# Fitting a minibinder to a HutD/Ves family protein

A tryptophan on a β-strand anchors the site explored here, on a HutD/Ves family protein from Ideonella. All structures and binding effects below come from computer prediction, not laboratory testing.

Target sequence: MTPRLIPLQSRPAQAWRNGGGQTRELLAWPEAVDWRLRISVADVAQEGPFSLYPGVQRHLAVWQGAGLALHREEGGAEPITLTPSSPAWAFEGEWRISASLLDGPVRDLNLMCRGLPGELRPAVAGHLFAPAHRAAGLFATQPGVCWARPGAGGGDLLSWPLRAETLCWFDAAPAEIWWAPDLMPLGPGPSAWWLSADMKDE

Starting binder, 76 residues: MEYDETVRVRVPLGGKTFPFTLYFKDTDDDVTARIKFEDPDALTEEEFREAFSALASFANSYMRELRERRRRRRRR

Backbone model:
């Protein structure tokens, strides 16, 4: 059981057509073209619409910046405010969403799942995460150590030190994962985010 | 310079004690740790969580100390 450690800075930035931001893809499965699972970080510098992803369940978390106000163009729903202190927001990729900035640029974490379940949650330091899905990991916003127990009742507890802004991803989820940041959170949000998805061939 | 350190501990849990072994290794990239359960089947879920939290906290602190020593050696 060895995770992939993917520093955000190791991934190429892809500027949006409208010039309002950029995206770095941390992971795409089974491949970058025709993915069913995608994990990415977006740098949002200007207000604007989200791209449409029909058939995709999206999970969105702000981890840097003041936050976003998210406006669904149809349906008449009130705007959603998403800050680093907010839980992840789950929505359907075909919804027409536009974002405005609460105060300055934002960085967000996206988990996108096509035809498979997934979950994005704030990590609680010192609390064990027992993944509900076949694959799982954590995105560290600050330095710390990811600990994992591979299976119930067996195996060593293993550790992976992570630099800030690093995805630690297990293609086969350990039985339990635990986050131990080096320092208390430096801002209002968590120092890491748990992710899980049923990333598995039949 | 390269070194591995081993720490053997016994953790009191629920009126019993459980042996654990911690391994620390200074790799090319960073300091890592591993915790071996000497008797994993003897732990309840609650005991596992308590032991895990305490041992990981200790290991993280120790890894931080080793990283500090490594940083100092590089500055000389």
């Amino acid at each position: 059981m060895t995770p992939r450690l993917i520093p955000l800075q190791s991934r190429p930035a892809q500027a949006w057509r409208n010039g309002g931001g950029q995206t770095r893809e941390l992971l795409a499965w089974p491949e970058a073209v025709d993915w069913r699972l995608r994990i990415s970080v977006a740098d949002v510098a200007q207000e604007g619409p989200f791209s449409l992803y029909p058939g995709v369940q999206r999970h969105l978390a702000v981890w840097q910046g003041a936050g976003l106000a998210l406006h669904r163009e149809e349906g008449g729903a009130e705007p959603i405010t998403l800050t680093p202190s907010s839980p992840a927001w789950a929505f359907e990729g075909e919804w027409r969403i536009s974002a405005s900035l609460l105060d300055g640029p934002v960085r967000d974490l996206n988990l996108m799942c096509r035809g498979l379940p997934g979950e994005l949650r704030p990590a609680v330091a010192g609390h064990l995460f027992a993944p509900a899905h076949r694959a799982a990991g954590l995105f560290a916003t600050q330095p710390g150590v990811c600990w994992a127990r591979p299976g119930a009742g067996g195996g060593d507890l293993l550790s992976w030190p992570l630099r800030a802004e690093t995805l630690c991803w297990f293609d086969a989820a350990p039985a339990e994962i635990w986050w131990a940041p080096d320092l208390m959170p430096l801002g209002p949000g968590p120092s890491a985010w748990w992710l899980s998805a049923d990333m598995k061939d039949e | 310079m390269e070194y591995d350190e081993t720490v053997r501990v016994r953790v009191p849990l629920g009126g019993k004690t459980f042996p654990f072994t911690l391994y620390f290794k200074d790799t090319d990239d960073d300091v890592t740790a591993r915790i071996k359960f000497e008797d994993p089947d003897a732990l309840t879920e609650e005991e596992f969580r308590e032991a895990f939290s305490a041992l990981a906290s200790f290991a993280n602190s120790y890894m931080r100390e080793l990283r500090e020593r490594r940083r100092r050696r590089r500055r000389r």

The binder's third strand pairs with the target's backbone at L157 and S159, while its helix covers that tryptophan, W147. Each trial makes substitutions in the template, the best binder so far, which stays the same unless a replacement is stated.

## The helix face and its surroundings

Trial 1. What do P40→L and A56→M do?

Prediction: Affinity decreases sharply, and the model cannot place the binder reliably. Binder A56 rests on target W147, while P40 lies in a loop without lasting target contact. Methionine may crowd the tryptophan, or losing proline may loosen the loop; the pair leaves this open.

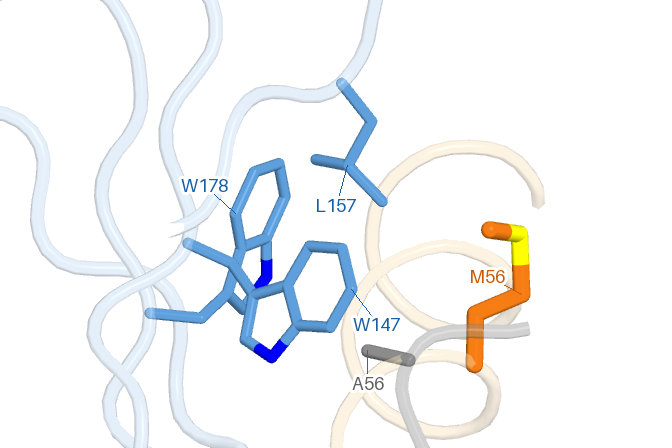
A56→M near target W147, L157 and W178, with the old side chain gray, the new one orange and target residues blue. Each close-up shows one of several predicted models, with close polar atoms joined by dashes; the text goes by what most predictions agree on, which may be fewer bonds.

Trial 2. What if A56→M accompanies D29→N and R64→K?

Prediction: The calculation strongly disfavors the combination. Binder D29 sits in a loop off the interface, and helix residue R64 only grazes target D182. Methionine is shared with trial 1, but without a dependable pose it cannot be singled out.

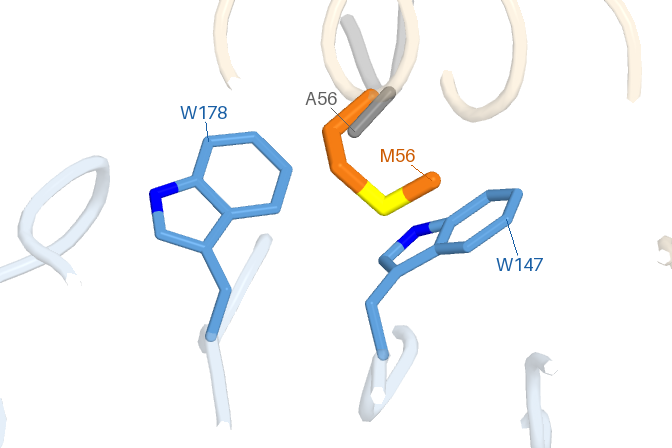
A56→M overlaid on the template's pose, beside target W147 and W178.

Trial 3. How do D29→N and F52→Y fare?

Prediction: They are expected to diminish binding greatly, leaving the pose uncertain. Binder F52 nestles among target W147, L157 and W178. Tyrosine's hydroxyl may lack a partner in these greasy surroundings, although D29→N could also contribute.

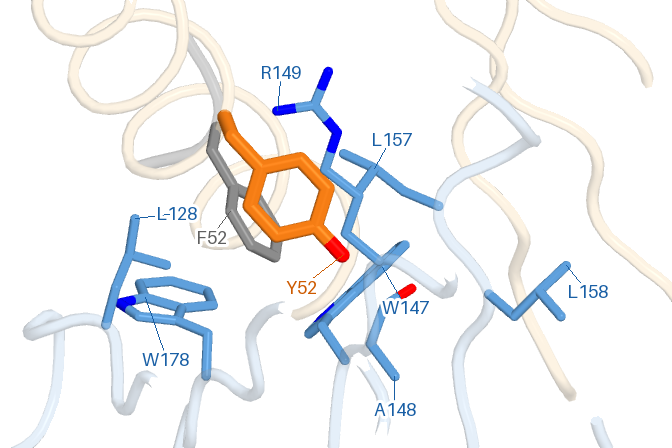
F52→Y overlaid on the template's pose, among target residues including W147, L157 and W178.

Trial 4. What follows from F37→W and N60→Q?

Prediction: Computed affinity decreases steeply, with no trustworthy pose. Binder F37, on the third strand, leans on target L157, and helix residue N60 meets target V145. Both substitutions add bulk where space may be limited.

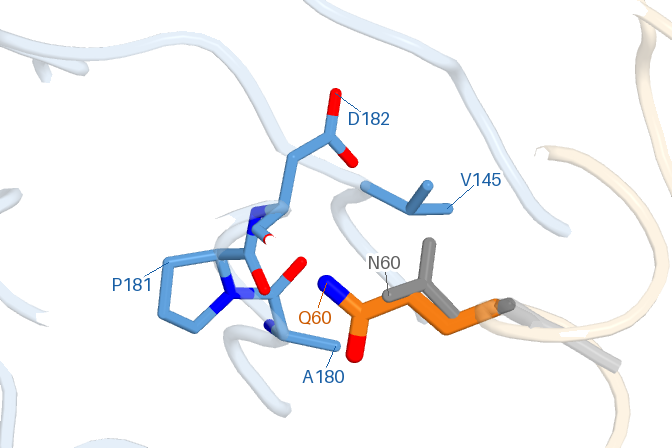
N60→Q overlaid on the template's pose, near target V145, A180, P181 and D182.

Trial 5. What about V31→W with A56→Y?

Prediction: This pair is heavily disfavored, and its placement is unresolved. Binder strand residue V31 brushes target P161, and A56 faces target W147. Either large ring might wedge the partners apart or disturb the binder's fold.

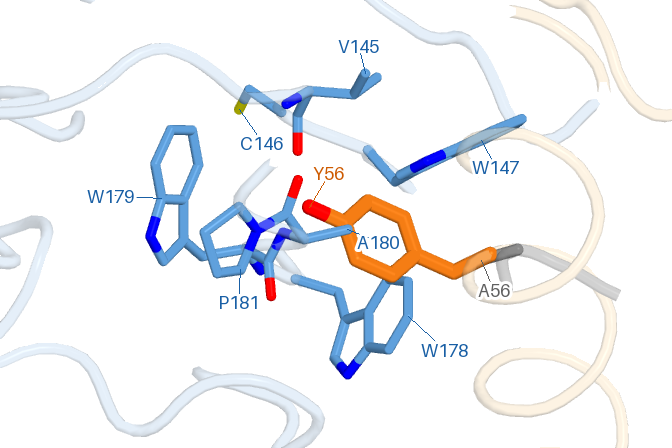
A56→Y overlaid on the template's pose, near target V145, W147, W178 and A180.

## The paired strand and the adjoining helix

Trial 6. What is the effect of R34→H, R49→Q and A56→M?

Prediction: Modelled affinity decreases greatly, and no reliable complex emerges. Binder R34 forms a salt bridge with target D156 and lies against target L158, while helix residue R49 contacts target L128. The substitutions remove positive charge and enlarge position 56, but these contacts do not identify a cause.

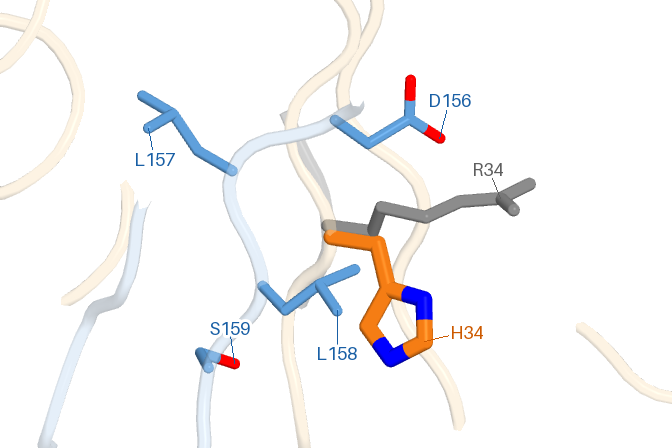
R34→H overlaid on the template's pose, beside target D156, L157, L158 and S159.

Trial 7. How does the binder respond to I35→R and R49→M?

Prediction: The calculation strongly disfavors them and settles on no pose. Binder I35 presses against target W147 and L157 and hydrogen-bonds to the latter's backbone. Burying a charge there is plausibly costly, though the change opposite target L128 is not tested separately.

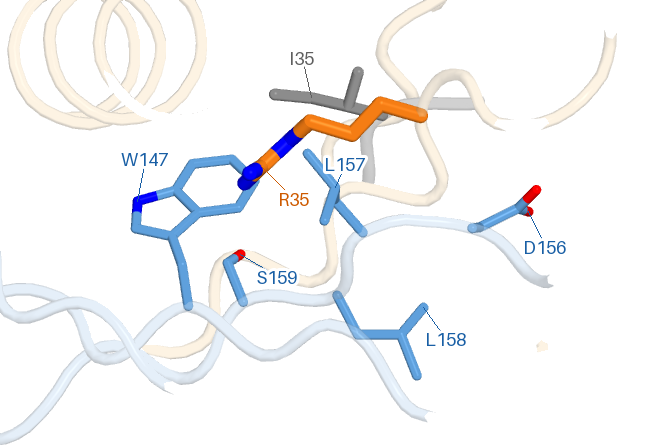
I35→R overlaid on the template's pose, near target W147 and the strand from D156 to S159.

Trial 8. What happens with P40→A and M63→G?

Prediction: Binding is predicted to diminish markedly, with the binder's position in doubt. Binder M63 covers target V145. Glycine removes that hydrophobic side chain and tends to destabilize helices, while replacing P40 may again relax the loop.

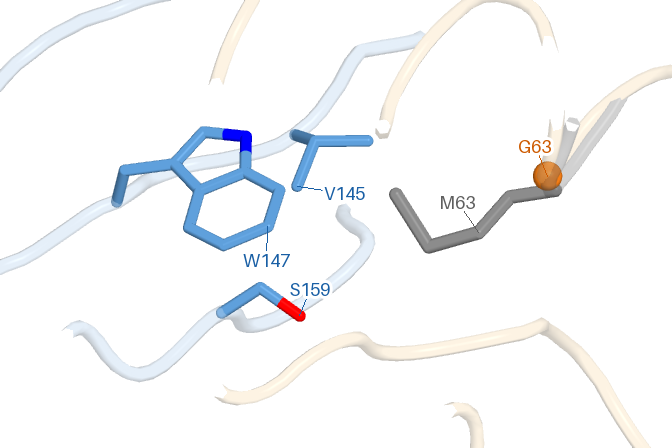
M63→G overlaid on the template's pose, near target V145, W147 and S159.

Trial 9. Where do A33→Q, F48→D and A59→W lead?

Prediction: To a large decrease in computed affinity, without a credible pose. Binder A33 on the strand and A59 on the helix both fit against target W147, so larger side chains may not have room. Binder F48 lies on target R149 and L157; aspartate could attract the arginine but gives up the ring's hydrophobic contact.

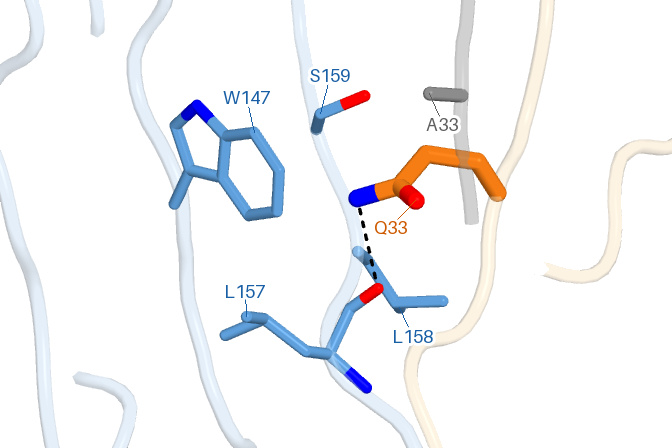
A33→Q beside target W147, L157, L158 and S159.

## Around the target's tryptophans

Trial 10. What do R49→Q and A56→M do as a pair?

Prediction: Predicted affinity increases, and this design becomes the template. Binder M56 keeps alanine's contact with target W147 and also reaches target G126 and A180. Binder Q49 trades arginine's packing against target L128 for light touches on target L128, E176 and W178.

The flexible methionine plausibly fills spare room, but its earlier showings make any benefit dependent on context. Trial 6 differs only by R34→H, so that substitution accounts for the loss in that background.

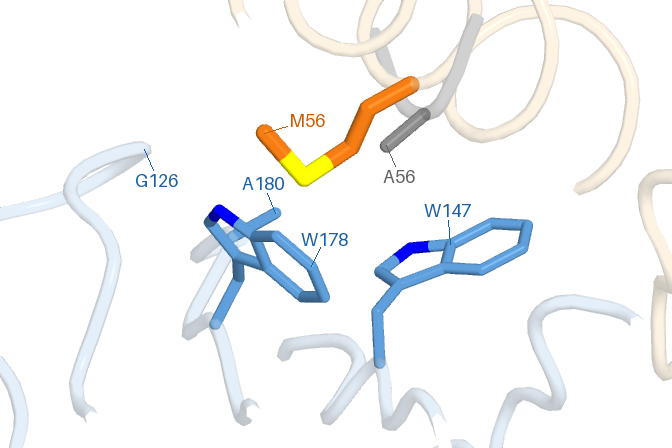
A56→M among target G126, W147, W178 and A180.

Trial 11. What comes of K36→R and M63→E?

Prediction: Modelled affinity decreases sharply, and the pose becomes unreliable. Binder K36, next to target D156, keeps its positive charge as arginine. Glutamate at 63 puts a charge against nonpolar target V145. Together with trial 8, this suggests that position 63 needs hydrophobic bulk, though neither trial isolates it.

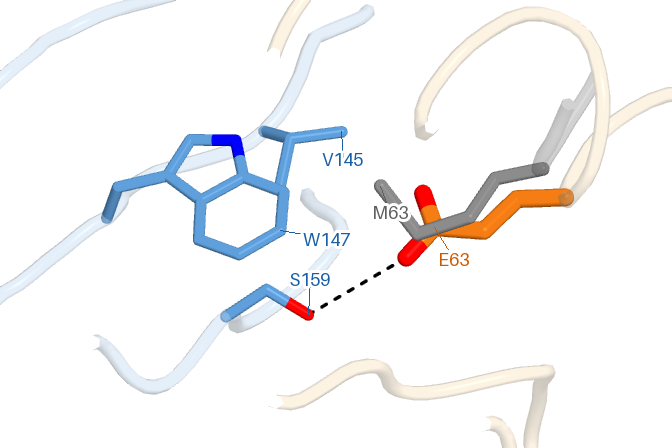
M63→E near target V145, W147 and S159.

Trial 12. How do A33→V and F52→I compare?

Prediction: Both together are strongly disfavored, yielding no dependable arrangement. Valine may crowd target W147 where binder A33 hydrogen-bonds with target S159. Isoleucine stays hydrophobic but lacks the flat ring that F52 sets between target W147 and W178. With tyrosine also in a disfavored design, position 52 may need both shape and nonpolar character.

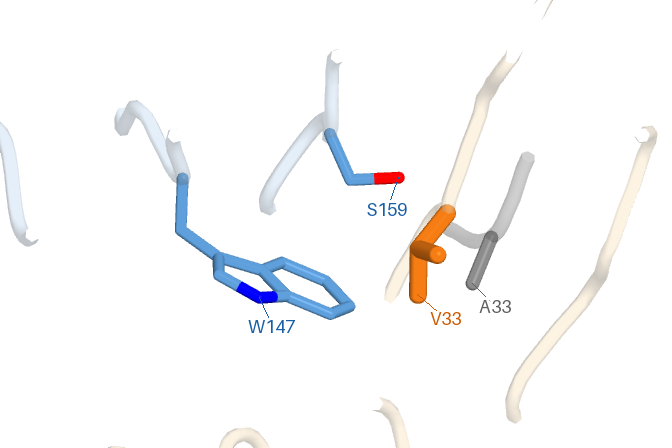
A33→V overlaid on the template's pose, beside target W147 and S159.

Trial 13. What results from R34→W and Q49→E?

Prediction: They are expected to diminish binding severely, and the model finds no convincing pose. Tryptophan cannot make binder R34's salt bridge with target D156, and glutamate at 49 could repel nearby target E176. Either might matter.

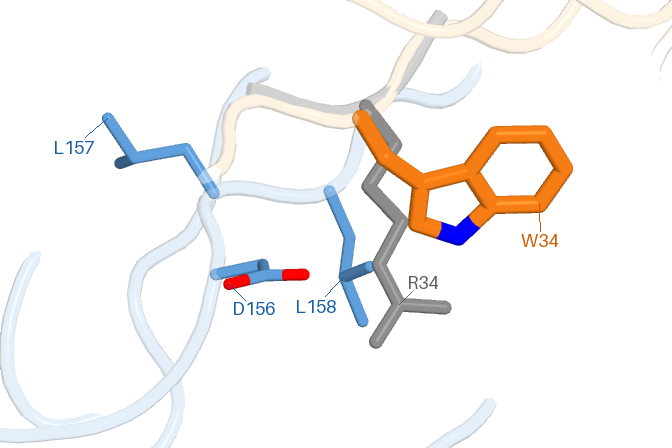
R34→W overlaid on the template's pose, beside target D156, L157 and L158.

## The margins of the interface

Trial 14. What changes with D4→V, P12→T and D29→N?

Prediction: The trio is predicted to boost binding and is carried into the template. None of these binder positions contacts the target steadily, before or after, yet binder E45 gains a salt bridge with target R149. Valine and threonine suit β-strands and may steady the first strand, but the contacts do not establish this. D29→N, present in trials 2 and 3, is evidently tolerated here.

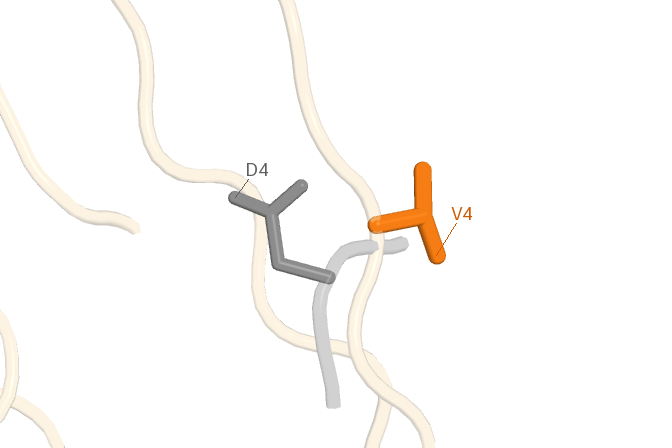
D4→V, with no target residue close enough to be drawn.

Trial 15. What is the outcome of R34→H with R67→Q?

Prediction: The calculation favors the pair, which joins the template. Binder H34 replaces the salt bridge to target D156 with a hydrogen bond and still lies against target D156 and L158. On the helix, Q67 gives up arginine's glancing contacts with target P161 and D182.

Binder K36 stops packing against target D156, while binder F37 gains contact with target G154 and G155 and a backbone hydrogen bond to G155. This extended strand pairing may explain the gain. Given trial 6, histidine's suitability seems to depend on the rest of the binder.

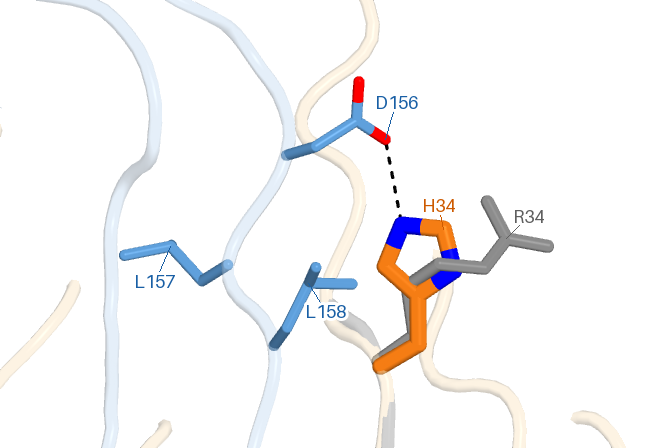
R34→H beside target D156, L157 and L158.

## What the target wants

The best design comes from trial 15 and carries D4→V, P12→T, D29→N, R34→H, R49→Q, A56→M and R67→Q. The calculation favors it far above the start and models its interface with confidence.

Final binder: MEYVETVRVRVTLGGKTFPFTLYFKDTDNDVTAHIKFEDPDALTEEEFQEAFSALMSFANSYMRELQERRRRRRRR

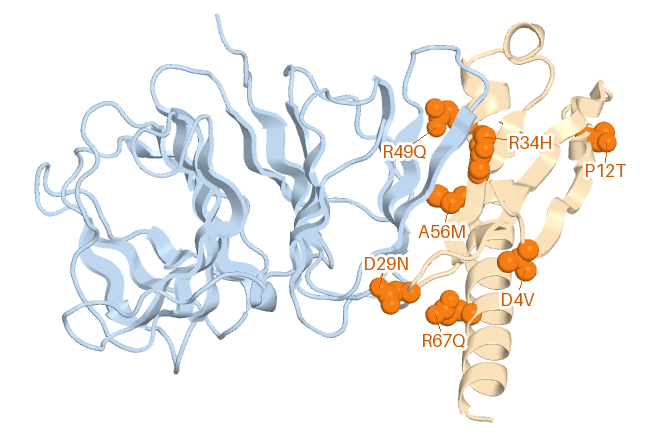
The final complex, with the target pale blue, the binder pale orange and side chains that differ from the start as orange spheres.

The predictions favor a binder strand paired with target G155, L157 and S159, and a hydrophobic cover over target W147. Small A33 and A59, aliphatic I35, aromatic F52 and flexible M56 supply that cover. Binder F37 and F48 extend it across target L157, while N60 and M63 meet target V145, with N60 also hydrogen-bonding to target W147.

At the rim, the favored design keeps neutral Q49 and offers polar partners: binder H34 and K36 for target D156, E45 for target R149, and R64 for target D182.

The predictions argue against charge at binder positions 35, 48 and 63, extra bulk at 33 and 59, and replacing F52. These cautions come from combined substitutions, and positions 34 and 56 show how strongly a predicted effect can depend on the surrounding sequence.